# Side-chain replacements in a nanobody against a II/X family replication protein

Target sequence: ELELYNDSKIKQLLRDAYSTMTPKGNISYAKADRLFRFYMTLCDRGYQELKAHSSKATLHRNMRDLMAIGFSKADLQNLSEGERMPLAQVLNFSVA

Starting nanobody: EVQLVESGGGLVQAGGSLRLSCVASGIPISKLSLAWYRQPPGNERDWVATIIKEYLFYADSVKGRFTVSRDNAKNTLYLQMNSLEPEDTATYYCWDLGRDIWGQGTLVTVSS

Backbone model:
């Protein structure tokens, strides 16, 4: 329950940040879900492995989009294969 | 379609304050997730701050000095910048996270 709740909360934050309204009035989570999969891949494989096997443009864009919701660049780049961090160590935010 | 227009940039002395505005059109600003970025001369765009629903996120370099707020009646996002330093000199951009839409930017110059 401890490690899974962190992933679930990160997924929800990404959906809150990156949802859009389609022309028909439906909510799309496509970008958010792609970013969540990128985050999970980063956690599973580590930054150096992912960097070696990803295009520069894709890596740059996805890192930008994760950092925009409070991820530290240093923390993301220092993840090792299979590593997870508590949410408080990864995200820094306040409530308005 | 969502459009974002920044304003309020200018020349200011170190230690001074400035408030930037980002006026949204096409959708109520309360339904947007928005960020401020800045691009120092000759450098890449750097993240400054983000607002998602009620959550506020700030880059370490601006915490305690910069404050983001919304005015829903004017459909405007604000960036209040206090204790400005020469390294805050940049073009500041408003960004819609979900739609990947940027404003045109507004230039802030902080002189020593």
């Amino acid at each position: 329950e401890l490690e899974l709740y962190n992933d679930s909360k990160i997924k929800q934050l990404l959906r809150d940040a990156y949802s859009t309204m389609t022309p028909k009035g439906n909510i799309s989570y496509a970008k958010a879900d792609r970013l969540f999969r990128f985050y999970m891949t980063l956690c599973d494989r580590g930054y150096q492995e992912l960097k070696a096997h990803s295009s520069k443009a894709t890596l740059h864009r996805n890192m930008r989009d994760l950092m925009a919701i409070g991820f530290s660049k240093a923390d993301l780049q220092n993840l090792s294969e299979g590593e997870r961090m508590p949410l408080a160590q990864v995200l820094n935010f306040s409530v308005a | 379609e969502v459009q974002l227009v920044e304003s309020g940039g200018g020349l200011v002395q170190a230690g001074g304050s400035l408030r930037l505005s980002c006026v949204a059109s096409g959708i109520p600003i309360s339904k947007l997730s928005l960020a401020w970025y800045r691009q120092p001369p000759g450098n890449e765009r750097d993240w400054v701050a983000t607002i998602i629903k009620e959550y506020l996120f700030y880059a370490d370099s601006v915490k305690g000095r910069f404050t983001v707020s919304r005015d829903n009646a004017k459909n405007t996002l604000y960036l209040q910048m206090n204790s400005l330093e020469p390294e805050d000199t940049a073009t500041y951009y408003c960004w819609d996270l979900g739609r990947d839409i940027w404003g045109q930017g507004t230039l802030v110059t902080v002189s020593s």

The target was a phage/plasmid replication protein of the II/X family from Gammaproteobacteria, possibly a single domain of it. The nanobody's CDR1 and CDR2 met the helix carrying target Leu13, Asp16 and Ala17, and CDR2 also ran along the target's tail, Phe93 to Ala96. The framework and CDR3 lay against target Arg64 and Ala68, with CDR3 reaching on to Tyr18 and Lys31.

All structures and effects on binding were computed, not measured. Numbering is sequential along each chain and follows no antibody scheme. Every replacement was made in the binder and compared with the parent sequence, the best design up to that point.

## Trial 1: Ile52Gln

CDR2's Ile52 packed against target Leu13, Asp16, Ala17 and Ile69. With glutamine there, the complex was predicted to form far less readily. No reliable pose emerged, probably because a polar amide suited this largely hydrophobic patch poorly.

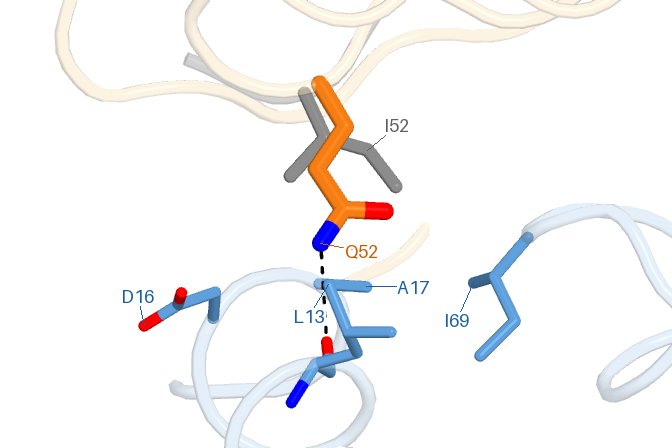
Ile52Gln beside target Leu13, Asp16, Ala17 and Ile69, with the old side chain gray, the new one orange and target residues blue. Throughout, dashed lines are the polar contacts of just the one model drawn; only those that persist from model to model count as bonds in the text.

## Trial 2: Ser33Ile

Ser33, in CDR1, hydrogen-bonded to the backbone of target Asp16 and Ala17 and rested on Ala17. Modelled binding was severely impaired by isoleucine, and the binder's placement became uncertain. The larger side chain had no hydroxyl for those bonds and may have crowded the helix.

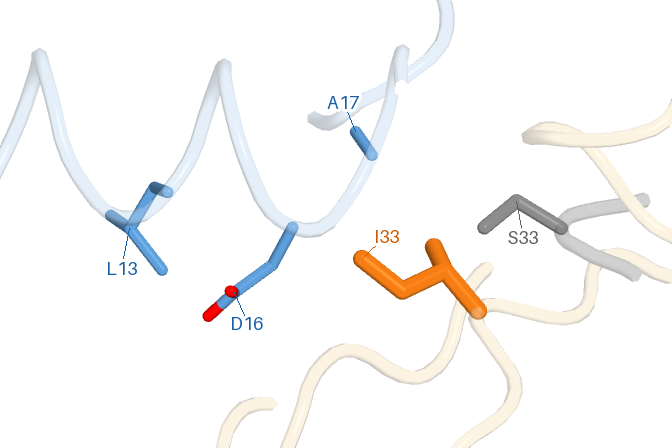
Ser33Ile beside target Leu13, Asp16 and Ala17.

## Trial 3: Tyr55Gln + Gly98Trp

CDR2's Tyr55 lay on target Phe93 and Val95, while CDR3's Gly98 only grazed target Ala17 to Thr20 and Lys31. This form was predicted to perform far worse than the parent sequence, with no dependable pose. Lost hydrophobic contact at 55 or excess bulk at 98 could have been responsible.

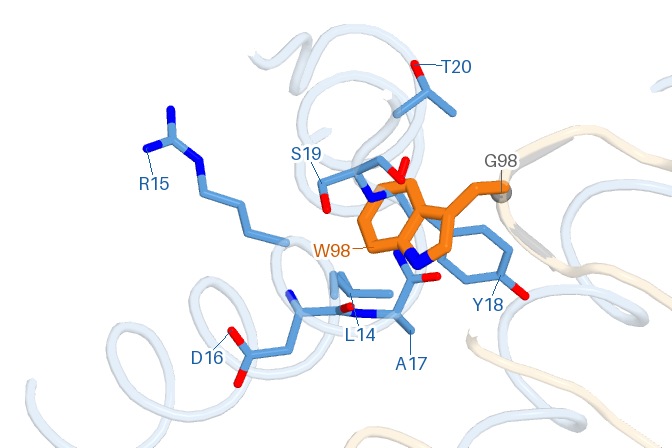
Gly98Trp, overlaid on the parent's pose, near target Leu14 to Thr20.

## Trial 4: Gly98Leu

Leucine alone replaced the lightly touching Gly98. The complex was expected to form less readily, and its arrangement was uncertain. Leucine may have projected too far for the space beside the target.

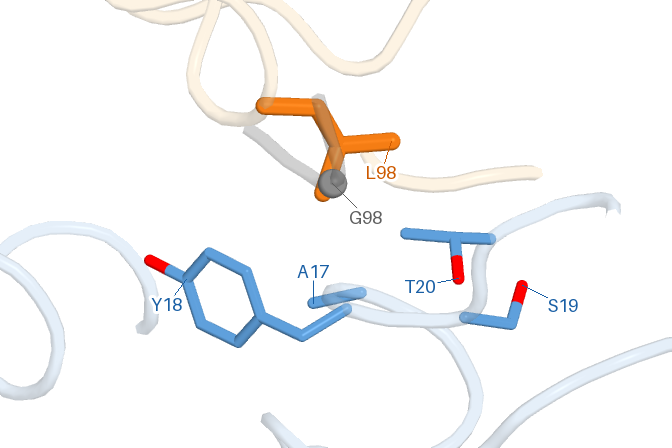
Gly98Leu beside target Ala17 to Thr20.

## Trial 5: Gly98Pro

The same glycine, with its glancing contacts, became proline. Predicted binding improved greatly, and this became the parent sequence.

Pro98 packed against target Tyr18 and Thr20. Binder Leu56 also gained packing on target Ser94, while binder Tyr55 lost target Val95. Proline's compact ring probably supplied contact without leucine's reach, and its restricted backbone may have steadied CDR3.

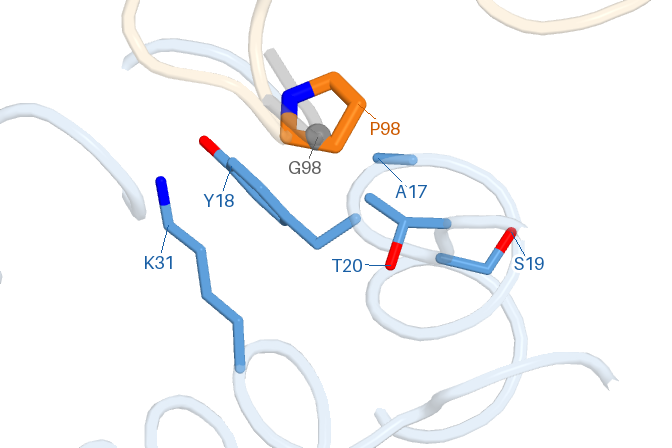
Gly98Pro beside target Ala17 to Thr20 and Lys31.

## Trial 6: Asp100Asn

CDR3's Asp100 formed a salt bridge with target Arg64. The asparagine form performed on a par with the parent sequence in the prediction and was not kept. Asn100 hydrogen-bonded to the same arginine, suggesting that a neutral polar partner could stand in for the charge.

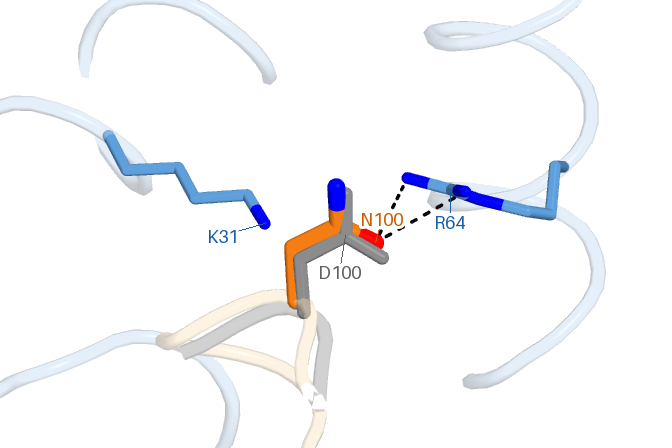
Asp100Asn near target Lys31 and Arg64.

## Trial 7: Leu97Tyr + Pro98Ser

Binder Leu97 packed on target Tyr18 and Ala68, its backbone hydrogen-bonding to Lys31, and Pro98 touched target Tyr18 and Thr20. After both replacements, the complex was predicted to form much less readily. No trustworthy pose remained, perhaps owing to tyrosine's bulk, the loss of proline's ring, or both.

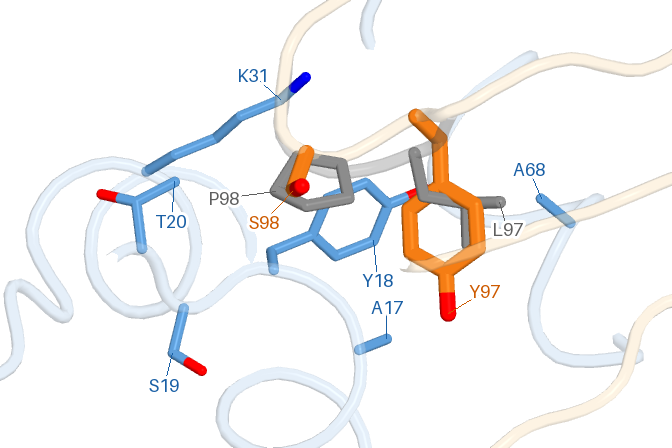
Leu97Tyr + Pro98Ser, overlaid on the parent's pose, near target Ala17 to Thr20, Lys31 and Ala68.

## Trial 8: Ile51Val + Glu54Asp

In CDR2, Ile51 brushed target Ala96, while Glu54 packed on target Val95 and made a backbone-to-backbone hydrogen bond with Ala96. Computed binding was essentially unaltered, and the parent sequence stayed. Val51 made no steady contact, and Asp54 kept only the backbone bond, which probably mattered more than either side chain.

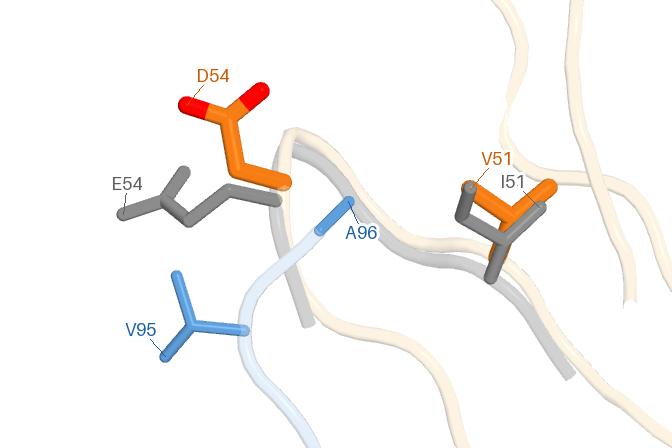
Ile51Val + Glu54Asp beside target Val95 and Ala96.

## Trial 9: Pro98Val + Asp100Glu

Binder Pro98 sat against target Tyr18 and Thr20, and Asp100 paired with target Arg64. The doubly replaced form was predicted to fare far worse than the parent sequence and could not be placed reliably. Valine may have loosened the loop, but the longer acid's share of the loss was unknown.

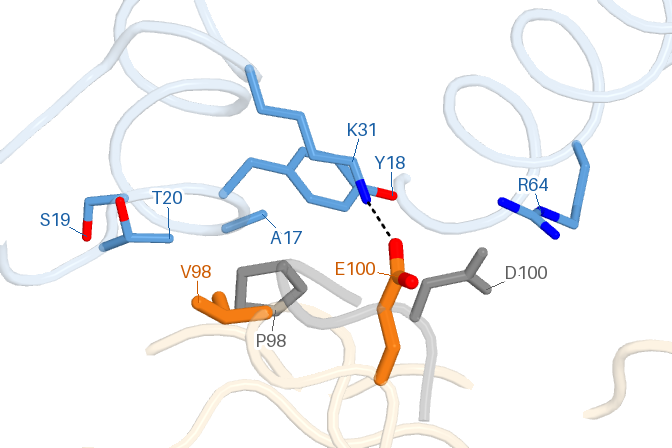
Pro98Val + Asp100Glu near target Ala17 to Thr20, Lys31 and Arg64.

## Trial 10: Pro98Glu

Glutamate alone replaced the proline lying on target Tyr18 and Thr20. The modelled complex formed far less readily and had no convincing pose. A long, flexible, charged side chain probably reproduced neither proline's close fit nor its rigidity.

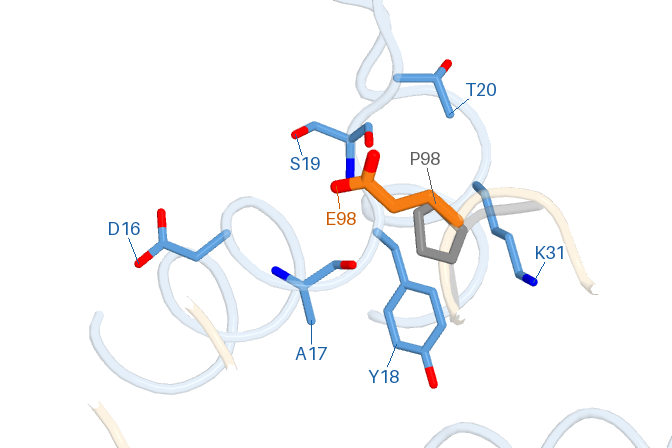
Pro98Glu, overlaid on the parent's pose, near target Asp16 to Thr20 and Lys31.

## Trial 11: Tyr55Phe + Leu97Trp

Binder Tyr55 touched target Phe93, and Leu97 contacted target Tyr18, Ala68 and Lys31. The pair impaired predicted binding.

The pose shifted. Phe55 touched target Asp16, Phe93 and Val95, while Trp97 hydrogen-bonded to target Tyr18, Arg64 and Asp65 and packed against these and Ala68. Despite other new contacts, the bond from position 97 to target Lys31 disappeared, as did binder Ser33's hold on target Ala17. Accommodating the indole may have displaced these anchors, though neither replacement was tested alone.

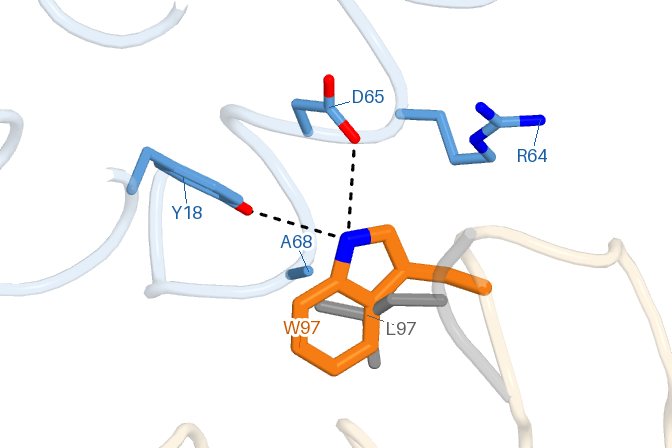
Leu97Trp, with the old binder overlaid on the new pose, near target Tyr18, Arg64, Asp65 and Ala68.

## Trial 12: Tyr55Met

Binder Tyr55 packed only on target Phe93. The methionine form was predicted to outperform the parent sequence and took its place. Met55 kept Phe93 and added target Leu13, probably because its flexible hydrophobic chain could settle against both.

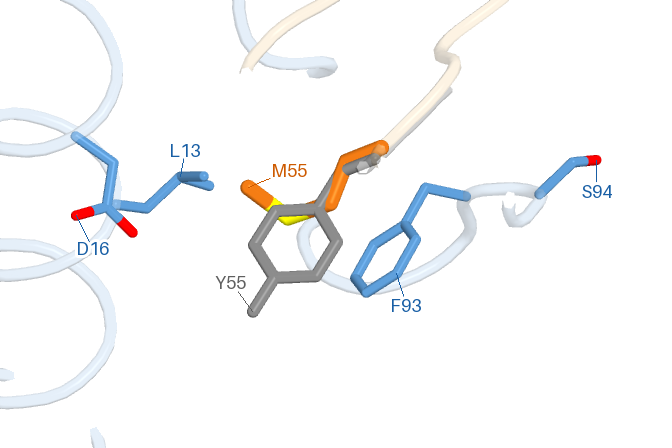
Tyr55Met near target Leu13, Asp16, Phe93 and Ser94.

## Trial 13: Ile52Val + Trp95Asn

Binder Ile52 now touched target Asp16, Ala17 and Ile69, and CDR3's Trp95 lay on target Arg64. With both replaced, the complex was expected to form more readily, and both were carried forward.

Val52 retained Asp16 and Ala17 but lost Ile69, Asn95 made no consistent contact, and binder Leu97 lost target Ala68. These contacts did not explain the gain, and neither replacement could be credited alone.

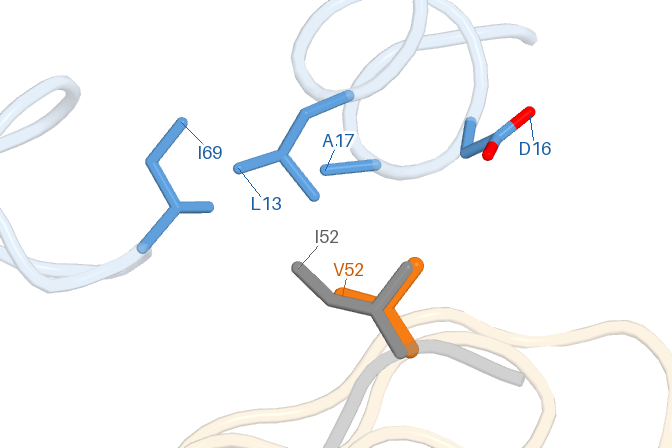
Ile52Val beside target Leu13, Asp16, Ala17 and Ile69.

## Trial 14: Ser33Asp

Binder Ser33 still hydrogen-bonded to the backbone of target Asp16 and Ala17. Aspartate sharply impaired modelled binding and left the pose unresolved. A carboxylate could not donate serine's hydrogen bonds and may have been repelled by Asp16.

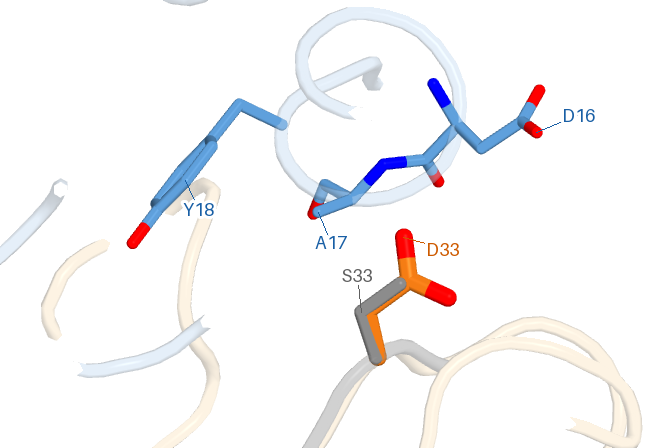
Ser33Asp, overlaid on the parent's pose, near target Asp16, Ala17 and Tyr18.

## Trial 15: Asp100Arg

Binder Asp100 was still paired with target Arg64. The arginine form performed worse than the parent sequence in the prediction.

Arg100 formed a salt bridge with target Asp65 and packed on Arg61, but sat close to the positive charges of Lys31, Arg61 and Arg64. Repulsion probably outweighed these gains and the new contacts from binder Leu97 to target Ala68 and from Pro98 to Lys31.

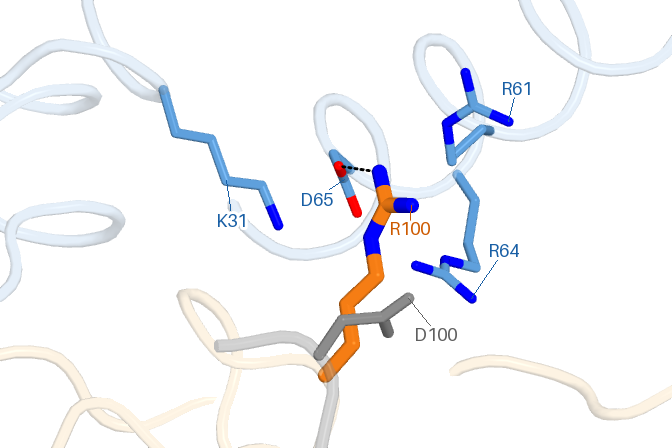
Asp100Arg among target Lys31, Arg61, Arg64 and Asp65.

## Trial 16: Lys53Asn + Leu56Thr

CDR2's Lys53 packed on target Asp16 and formed a salt bridge with it. Leu56 made a backbone-to-backbone hydrogen bond with target Ser94 and packed on Ser94 and Ala96. The altered complex was predicted to form less readily. Asn53 scarcely reached Asp16, and Thr56 kept only the Ala96 contact, so either loss could have contributed.

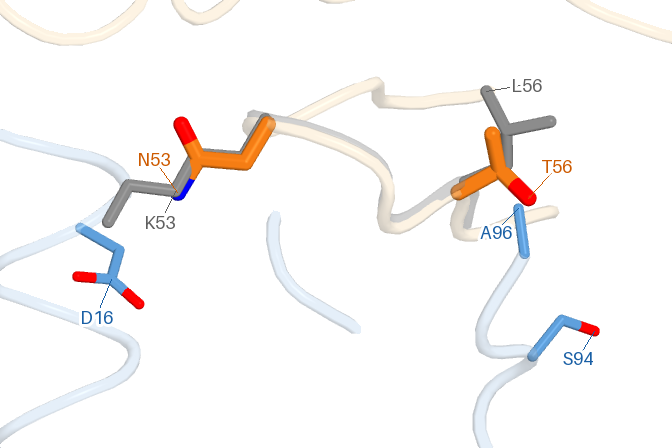
Lys53Asn + Leu56Thr near target Asp16, Ser94 and Ala96.

## Trial 17: Ser33Asp + Leu56Pro

Binder Ser33 bonded to the backbone of target Asp16 and Ala17, and Leu56 contacted target Ser94 and Ala96. Computed binding was heavily impaired, with no credible pose. Ser33Asp alone had already caused a large loss, so proline's effect was unclear, although it lacked the backbone NH that might bond to Ser94.

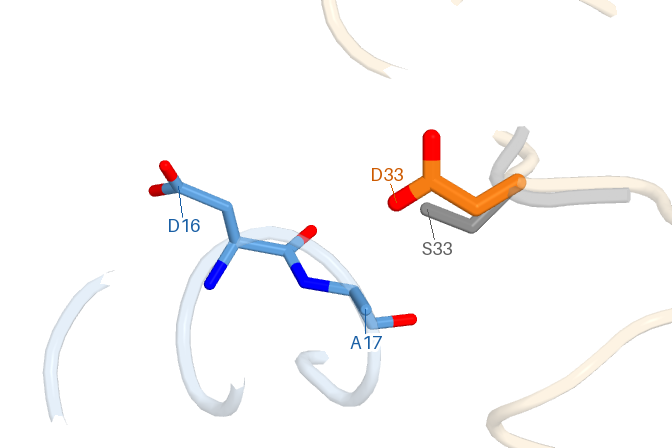
Ser33Asp, overlaid on the parent's pose, near target Asp16 and Ala17.

## The best design and what the target wants

The best design carried Ile52Val + Tyr55Met + Trp95Asn + Gly98Pro. It was predicted to bind far better than the starting nanobody, with a confidently modelled interface.

Final sequence: EVQLVESGGGLVQAGGSLRLSCVASGIPISKLSLAWYRQPPGNERDWVATIVKEMLFYADSVKGRFTVSRDNAKNTLYLQMNSLEPEDTATYYCNDLPRDIWGQGTLVTVSS

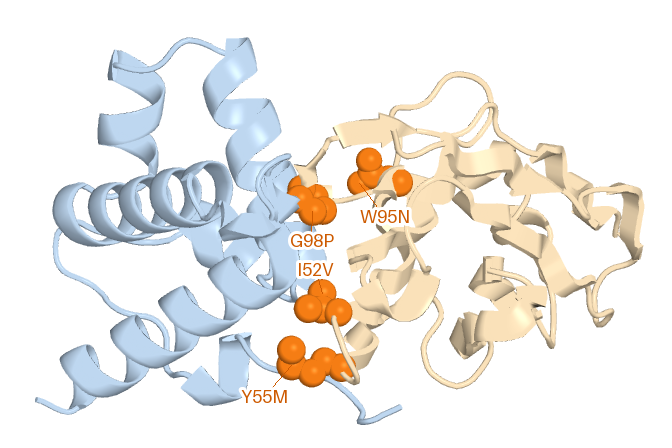
The final complex, with the target pale blue, the binder pale orange and the side chains that differ from the start as orange spheres.

At the target's Leu13 to Ala17 helix, the predictions favored a small hydrogen-bond donor at binder position 33, where serine beat isoleucine and aspartate. They favored a hydrophobic residue at 52 over glutamine, and methionine over tyrosine at 55, spanning target Leu13 and Phe93. Binder Phe57, never varied, shared that patch. The favored designs also kept Lys53 opposite target Asp16 and backbone bonds from binder positions 54 and 56 to the target's tail.

In CDR3, the clearest predicted preference was for proline at 98, against target Tyr18 to Thr20, and every alternative tried there scored lower. Leucine was the safer choice at 97, although aromatics were tested only in pairs. Position 100 suited aspartate or asparagine facing target Arg64. The predictions argued against a positive charge there, and against trading established hydrogen bonds for extra bulk.